Student: The target is a DUF2268 domain-containing protein from Pseudomonadota: MWMLVALLAAGTVPAATAAAPQVETRDIANFWIAYDAIRAEIDPVRRKALINTLYIGKGTPGLHALMRARGYTDDQYVAAIDAWPRYWASVRPLTGRAFAATAPLEADLATLSRLYPALRPAGITYAIGVLRTGGTTLDDKVLIGAELALGDDSVDVSELPEPLQTRLRTFYASQPFHNNGQNNIHEYIHTQQAEAGDTLAQYALREGVAELVAELVTGKKPDLPLYVYGPAHEAELKARFQADRRGNDYRDWLYNSSNNRFGVSDLGYYVGYRIASAYYAAQPDKATAIATLLELRYDDVQAVDAVIERSGYLR

The starting minibinder is: MAKRLNKEELKKLHEEFLEAFGNGDKEESSKLFNELFDEFAGLDSDDPEILEMFKEFLDIFFRYFAFDR

Folding the sequences together gives this model.
């Protein structure tokens, strides 16, 4: 049956393949059920049983992936719940922001699917961890640590030990929730991309493509210092990037603190974004341009260099 | 049961993390990050050298591990 095979191949989806939501938030409510039970329980053996029964054991695949990625254990959860009741009380209402974020994120993923029809299945999971990540990508999963990603300066960090307390206060003051939508789509793009190789150019273009496509999907850039500093210092950044691009020392450019030669973190994202944008603007077929950038072999330095050269950005 | 690293063991682990991170070894960096977080999260020390290692670790954490992976 040629037409039946074509319909199935064209994405006529059986109910079983459509059962999992693209944006999963169930782990948030389960955490708070476990939290309340643990706070009411005085027996340490029973507290450990409660986090396993009510949270971890009911966890989605995304929660389990997050726990593996960050080494979260039942003992860590119970210890943090016991130690920091004011922290948890203050962040609890903020974790509800995941529920309102679901519909806009699903709309953005639908837009992404239209811009890139070859989009592979992936999902976004909101879960609660123990302060080790606000967001990460693992295989086909975007994993959001709601206790960090959805917070703001109303979170009470006063119970946490120094110097962690001061760093978390600064983090929450940066309003991480403000960029949540853009950050989620940026991470989703990483589920579609090959891993980078060793050079600055390979890492920077990979990140810049994720920034560009997230902007095309959401209509905006995240509110980050690199997008203020970059345009104001573009000639300097071009010259330095051209000198550094084939090396493997990216400490001034990517995955860095503001303690670098420029005083601003992640300026390699800005340069990569400008390269990807110039490439995209130069292509007459925008759908083909997006597909080329997303399907690029980032572990192939010649393929990456060819995109940079066609962009004309570094000339 | 859970044995704390002494100061010299903690310095070695921290140096191994900085080396893996600086070399772009994402898998080893993530593993060592998790081990250091465990050591630092339970830390009760006035030793300035240990506190400085923890501050450096937190700087990397908030710029690299919080949202970019």
């Amino acid at each position: 049956m040629w037409m039946l095979v074509a319909l199935l191949a064209a994405g006529t989806v059986p109910a079983a393949t459509a059962a999992a939501p693209q944006v999963e938030t169930r782990d948030i409510a389960n955490f708070w059920i476990a939290y309340d039970a643990i706070r009411a329980e005085i027996d340490p053996v029973r507290r450990k049983a409660l986090i396993n029964t009510l949270y971890i054991g009911k966890g989605t695949p995304g929660l389990h992936a997050l726990m593996r990625a960050r080494g979260y254990t039942d003992d860590q959860y119970v210890a943090a719940i016991d130690a920091w009741p004011r922290y948890w009380a203050s962040v609890r209402p903020l974790t509800g922001r995941a529920f309102a974020a679901t519909a806009p994120l699903e709309a953005d993923l639908a837009t992404l699917s239209r811009l890139y029809p070859a989009l592979r299945p992936a999902g976004i999971t909101y879960a609660i961890g123990v302060l080790r990540t606000g967001g990460t990508t693992l295989d086909d999963k975007v994993l959001i640590g709601a206790e960090l990603a959805l917070g703001d300066d109303s979170v009470d960090v006063s119970e946490l030990p120094e110097p962690l307390q001061t760093r978390l206060r600064t983090f929450y003051a940066s309003q991480p929730f403000h960029n949540n939508g853009q950050n989620n789509i940026h991470e989703y793009i990483h589920t579609q991309q090959a891993e980078a190789g060793d050079t600055l150019a390979q890492y920077a273009l990979r990140e810049g493509v994720a920034e560009l496509v997230a902007e095309l999907v959401t209509g905006k850039k995240p509110d980050l210092p690199l997008y203020v500093y970059g345009p104001a210092h573009e000639a300097e950044l071009k010259a330095r990037f051209q000198a550094d691009r084939r090396g493997n020392d990216y400490r001034d450019w990517l995955y860095n603190s503001s303690n670098n030669r420029f005083g601003v973190s992640d300026l390699g994202y800005y340069v990569g974004y400008r390269i990807a944008s110039a490439y995209y603007a130069a292509q007459p077929d925008k759908a083909t341009a997006i597909a080329t950038l997303l399907e690029l072999r980032y572990d192939d330095v010649q393929a990456v260099d060819a995109v940079i050269e066609r962009s004309g950005y570094l000339r | 049961m859970a044995k704390r690293l002494n100061k010299e063991e903690l310095k070695k682990l921290h140096e191994e993390f900085l080396e893996a991170f600086g070399n772009g070894d994402k898998e080893e960096s993530s593993k060592l990050f998790n081990e250091l977080f465990d050591e630092f999260a339970g830390l009760d020390s006035d030793d300035p050298e240990i506190l400085e290692m923890f501050k450096e670790f937190l700087d990397i954490f908030f710029r690299y591990f919080a949202f970019d992976r």

Tutor: Every structure and outcome we discuss is a model's prediction, plausible but untested by experiment.

Student: The first candidate swaps the binder's lysine 26 to glutamate, phenylalanine 62 to tyrosine and arginine 69 to lysine. What happens?

Tutor: Predicted affinity decreases, and the model cannot place the binder reliably. Originally, Lys26 in helix 2 sits near the target's like-charged Arg206, Phe62 in helix 3 touches Leu168 and Phe171, and Arg69 in the tail forms a salt bridge with Glu207. No single swap can be blamed.

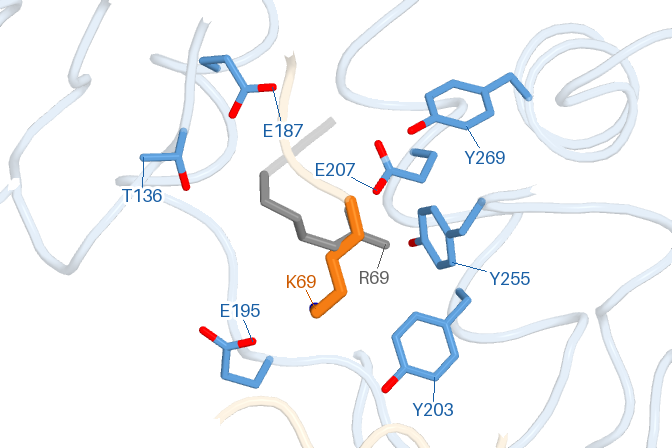
Arginine 69 to lysine near the target's Glu207 and Tyr255, with the old side chain gray, the new orange and target residues blue. These views use one predicted model apiece and draw its polar contacts as dashes; some don't hold up in repeat predictions, and the text doesn't count them.

Student: What about phenylalanine 33 to tryptophan with phenylalanine 67 to asparagine?

Tutor: The pair scores below the start, with no dependable pose. Phe33 in helix 2 lies against the target's Arg70 and Arg132, and Phe67 in the tail against Ala149, Phe171 and Pro176. Tryptophan may crowd its site, or polar asparagine may suit that greasy patch poorly.

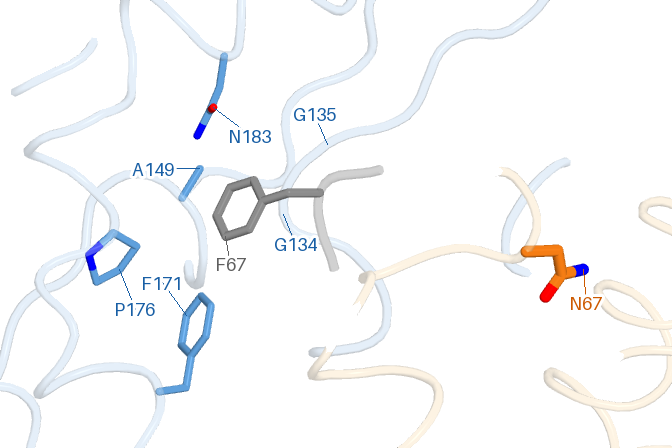
Phenylalanine 67 to asparagine, overlaid on the earlier pose, near the target's Ala149, Phe171 and Pro176.

Student: And asparagine 34 to valine?

Tutor: It is expected to hurt, and the placement becomes uncertain. From helix 2, Asn34 hydrogen-bonds to the backbone of the target's Ala69, which valine's side chain cannot do.

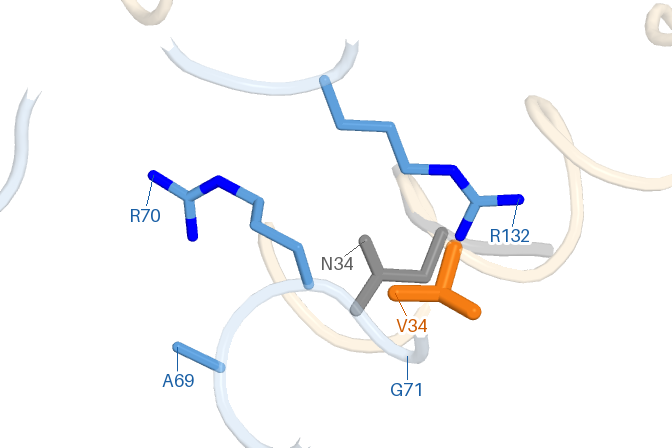
Asparagine 34 to valine, overlaid on the earlier pose, near the target's Ala69 and Arg70.

Student: Phenylalanine 37 to glutamine?

Tutor: The predicted effect is negative, again without a trustworthy pose. Phe37, also in helix 2, rests against the target's Leu131 and Arg132, and flexible glutamine may replace that flat ring poorly.

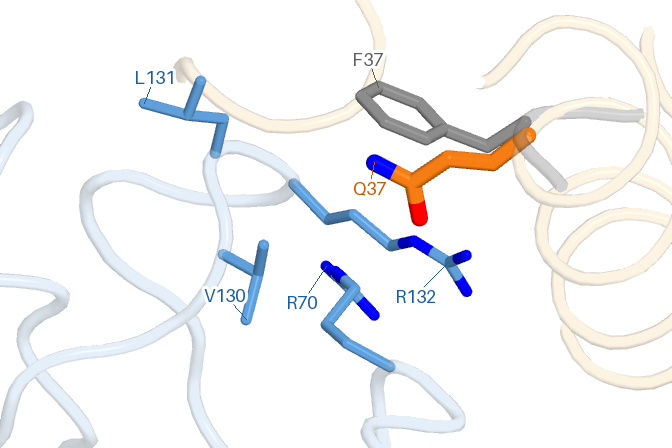
Phenylalanine 37 to glutamine, overlaid on the earlier pose, beside the target's Leu131 and Arg132.

Student: How about phenylalanine 37 to lysine, phenylalanine 65 to leucine and arginine 69 to tryptophan?

Tutor: That candidate is inferior by the score, and its docking is unresolved. Lysine could repel the target's Arg132, and tryptophan cannot keep the Glu207 salt bridge. Phe65, ending helix 3, bonds to Thr133 through its backbone, which leucine could also do.

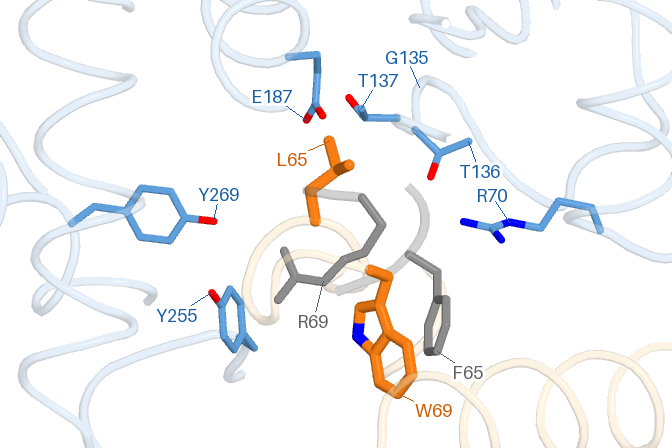
Arginine 69 to tryptophan and phenylalanine 65 to leucine, overlaid on the earlier pose, near the target's Arg70, Glu187 and Tyr255.

Student: Alanine 66 to valine?

Tutor: Predicted affinity increases greatly, making this the best design so far. Just past helix 3, Ala66 makes backbone hydrogen bonds with the target's Gly134 and Gly135. Valine bonds to Thr133 and Gly134 and also reaches Leu148 and Phe171, probably filling hydrophobic space that alanine leaves empty.

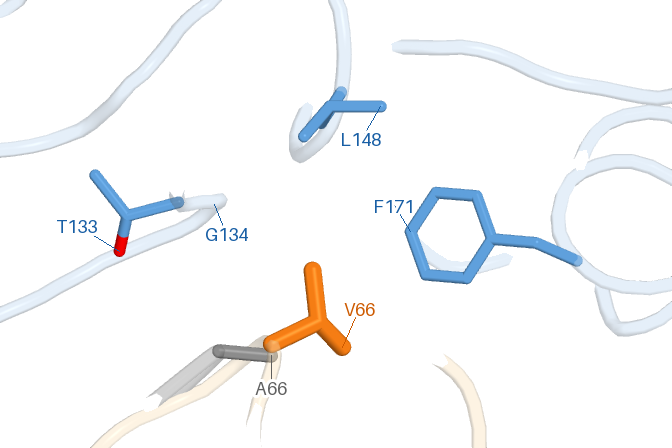
Alanine 66 to valine among the target's Thr133, Gly134, Leu148 and Phe171.

Student: Building on that, what does phenylalanine 62 to histidine do?

Tutor: It scores far below the valine design and leaves no convincing pose. Phe62 nestles among the target's Leu164, Arg167, Leu168 and Phe171, a largely oily site that probably disfavors a smaller, polar ring.

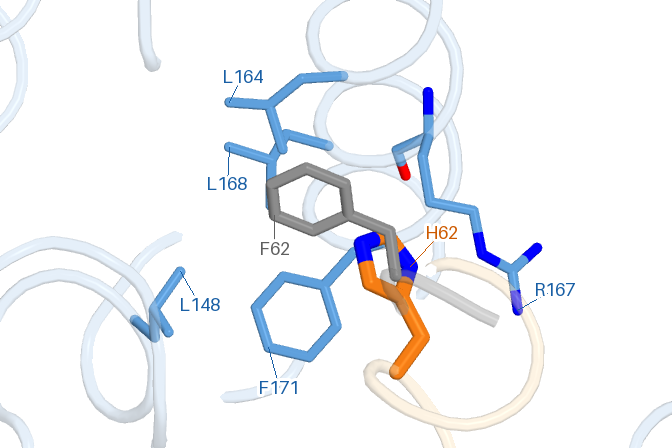
Phenylalanine 62 to histidine near the target's Leu164, Arg167, Leu168 and Phe171.

Student: And phenylalanine 37 to histidine?

Tutor: Here it is expected to hurt badly. Phe37 now leans on the target's Arg132, but the histidine variant has no reliable placement, so contacts cannot explain the drop.

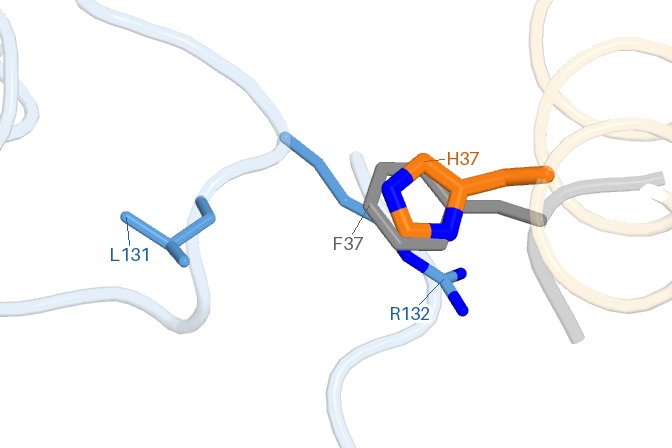
Phenylalanine 37 to histidine beside the target's Leu131 and Arg132.

Student: Tyrosine 64 to histidine?

Tutor: The predicted effect is positive, and we keep it. In helix 3, Tyr64 touches the target's Ser257. Histidine instead meets Tyr255 and hydrogen-bonds to Asp266, so a compact polar ring seems to fit better.

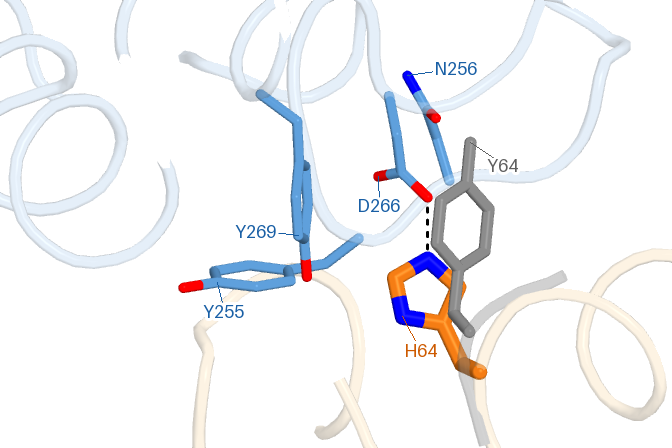
Tyrosine 64 to histidine, with the old binder overlaid on the new pose, near the target's Tyr255 and Asp266.

Student: What of alanine 41 to isoleucine with phenylalanine 54 to glutamine?

Tutor: The pair is superior by the score, so both stay. In helix 2, Ala41 only grazes the target's Pro161, whereas the larger isoleucine reaches Leu164. In helix 3, Gln54 touches Pro163 as phenylalanine does. The added hydrophobic contact may help, but neither swap is tested alone.

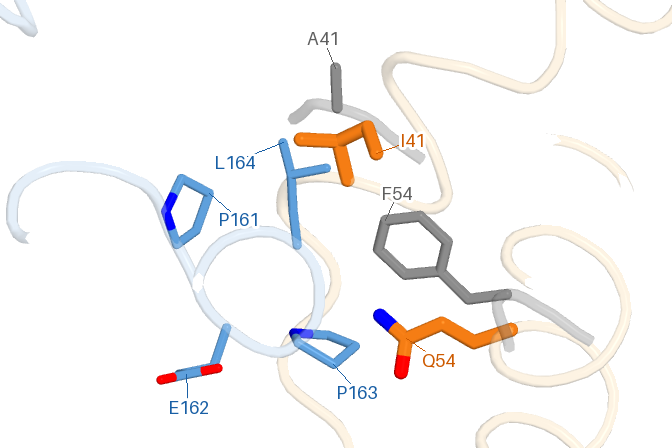
Phenylalanine 54 to glutamine and alanine 41 to isoleucine near the target's Pro163 and Leu164.

Student: Aspartate 44 to tyrosine with phenylalanine 61 to methionine?

Tutor: Predicted affinity is essentially unchanged, so neither carries forward. In the loop after helix 2, Asp44 has no stable partner, while tyrosine hydrogen-bonds to the backbone of the target's Glu162. In helix 3, methionine weakens Phe61's contact with Arg132. Gains and losses may cancel.

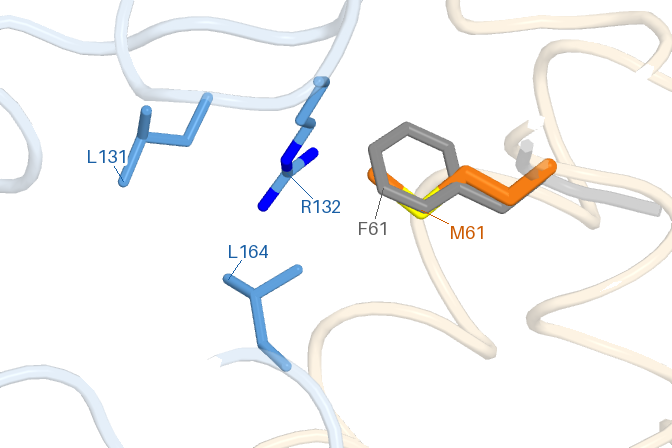
Phenylalanine 61 to methionine near the target's Leu131, Arg132 and Leu164.

Student: Suppose we combine phenylalanine 37 to histidine, glycine 42 to phenylalanine and aspartate 44 to tyrosine?

Tutor: Together they are expected to help, giving the best design so far. His37 keeps contact with the target's Arg132 and adds hydrogen bonds to it and the Leu131 backbone. Where Gly42 in helix 2 merely brushes Pro161, phenylalanine covers Ala79, Ala80 and Trp84. Tyr44 hydrogen-bonds to Trp84 and the Glu159 backbone and lies against Leu160 and Pro161. Credit cannot be divided, but histidine's earlier result alone suggests that its surroundings matter.

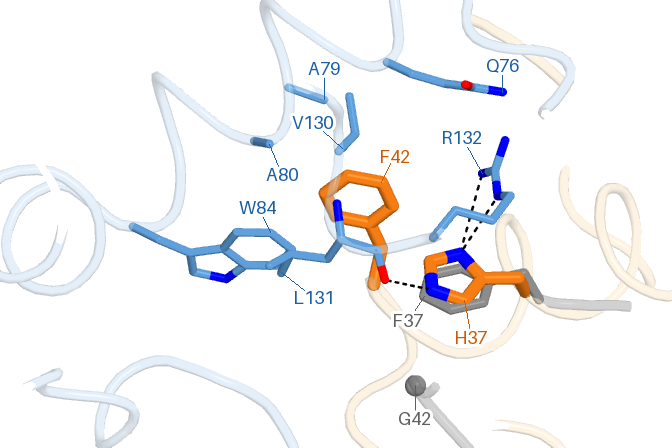
Phenylalanine 37 to histidine and glycine 42 to phenylalanine near the target's Ala79, Ala80, Trp84, Leu131 and Arg132.

Student: Aspartate 38 to serine with arginine 69 to leucine?

Tutor: The candidate scores about level and is set aside. Serine gives up the salt bridge from Asp38, in helix 2, to the target's Arg132. Leucine loses Arg69's current links to Glu211 and Asn183 but still touches His186 and Tyr269. Those salt bridges appear dispensable here.

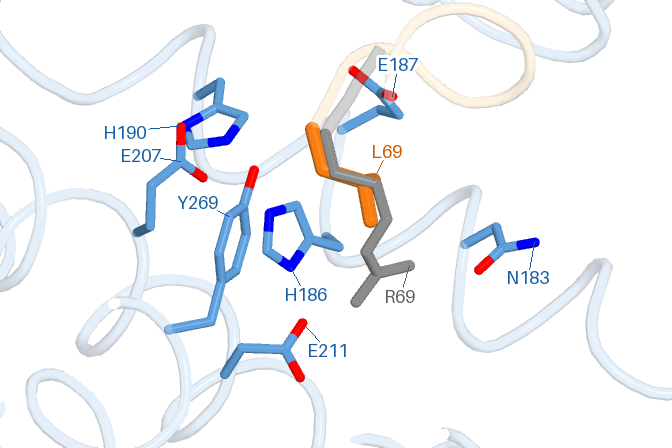
Arginine 69 to leucine near the target's Asn183, His186, Glu211 and Tyr269.

Student: Phenylalanine 42 to leucine?

Tutor: The predicted effect is neutral, so phenylalanine stays. Leucine loses the target's Ala79 and Ala80 but holds Trp84, suggesting that a smaller hydrophobic group suffices.

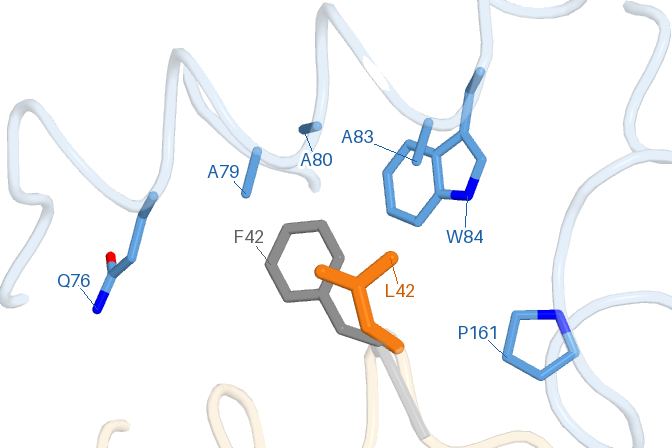
Phenylalanine 42 to leucine beside the target's Ala79, Ala80 and Trp84.

Student: And phenylalanine 42 to glutamate, lysine 55 to arginine and phenylalanine 65 to isoleucine?

Tutor: Predicted affinity decreases sharply. Glu42 makes no lasting contact, abandoning the target's Trp84 patch. In helix 3, Arg55 touches Pro163 as lysine does, and residue 65 only skims the target either way. Charge at a hydrophobic site is the likeliest cause, though it is not isolated.

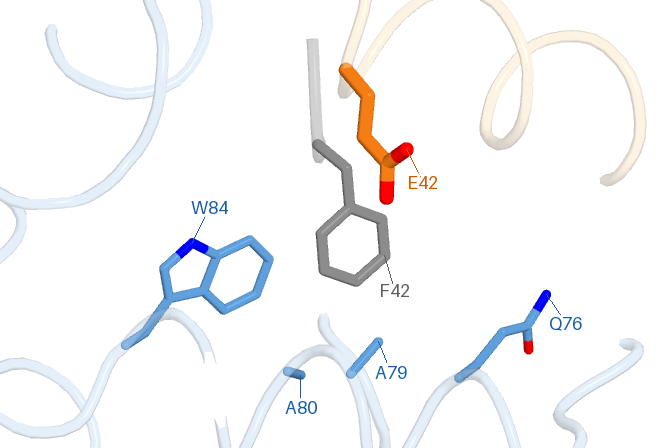
Phenylalanine 42 to glutamate near the target's Ala79, Ala80 and Trp84.

Student: Leucine 58 to valine?

Tutor: By the score it is roughly equal, and leucine remains. This helix 3 position loses the target's Pro163 but retains Leu164 and Arg167, which is apparently enough.

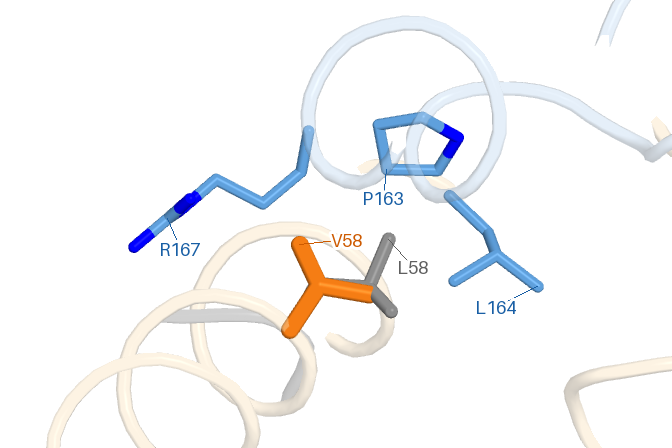
Leucine 58 to valine beside the target's Pro163, Leu164 and Arg167.

Student: Phenylalanine 61 to valine with valine 66 to leucine?

Tutor: That scores below the best design so far. Val61 loses contact with the target's Arg132. Leu66 keeps its backbone bonds and adds contact with Leu148, but the binder's His64 loses Asp266 and its Phe67 loses Pro176. Either the missing ring or the extra bulk could be responsible.

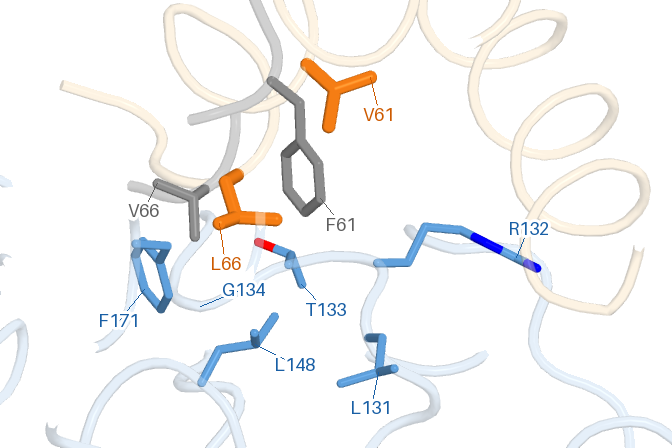
Valine 66 to leucine and phenylalanine 61 to valine near the target's Arg132, Leu148 and Phe171.

Student: Which design comes out best overall?

Tutor: The one carrying His37, Ile41, Phe42, Tyr44, Gln54, His64 and Val66. It scores far above the start, with a confidently modelled interface: MAKRLNKEELKKLHEEFLEAFGNGDKEESSKLFNELHDEFIFLYSDDPEILEMQKEFLDIFFRHFVFDR

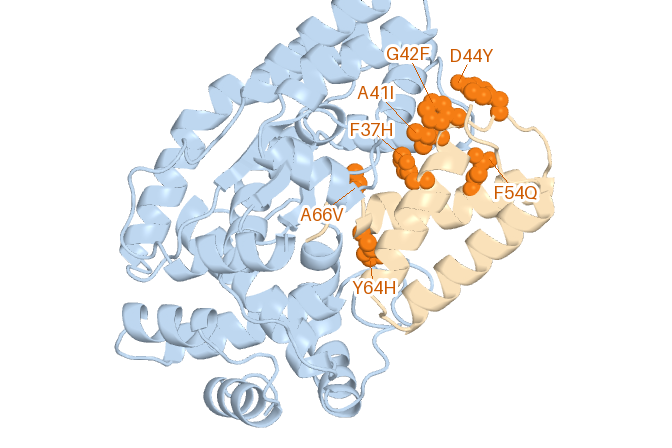
The final complex, with the target pale blue, the binder pale orange and side chains that differ from the start as orange spheres.

Student: So what does this target want from a binder?

Tutor: The predictions favor hydrophobic side chains on its greasy patches: valine at binder position 66 and phenylalanines at 62 and 67 around the target's Phe171, isoleucine at 41 and leucine or valine at 58 by Leu164, and phenylalanine or leucine at 42 against Trp84.

They also favor well-placed hydrogen bonds, from the binder's Asn34 to the target's Ala69, His64 to Asp266, Tyr44 to Trp84, and the backbone at 66 to Thr133 through Gly135. Near the target's Arg132 they favor rings at 33, 37 and 61, with histidine at 37 scoring well only in the later design containing Phe42 and Tyr44.

They argue against histidine at 62, valine at 34 and glutamine at 37. Less certainly, since other swaps accompany them, they disfavor charge at 42, a polar residue at 67 and a small one at 61.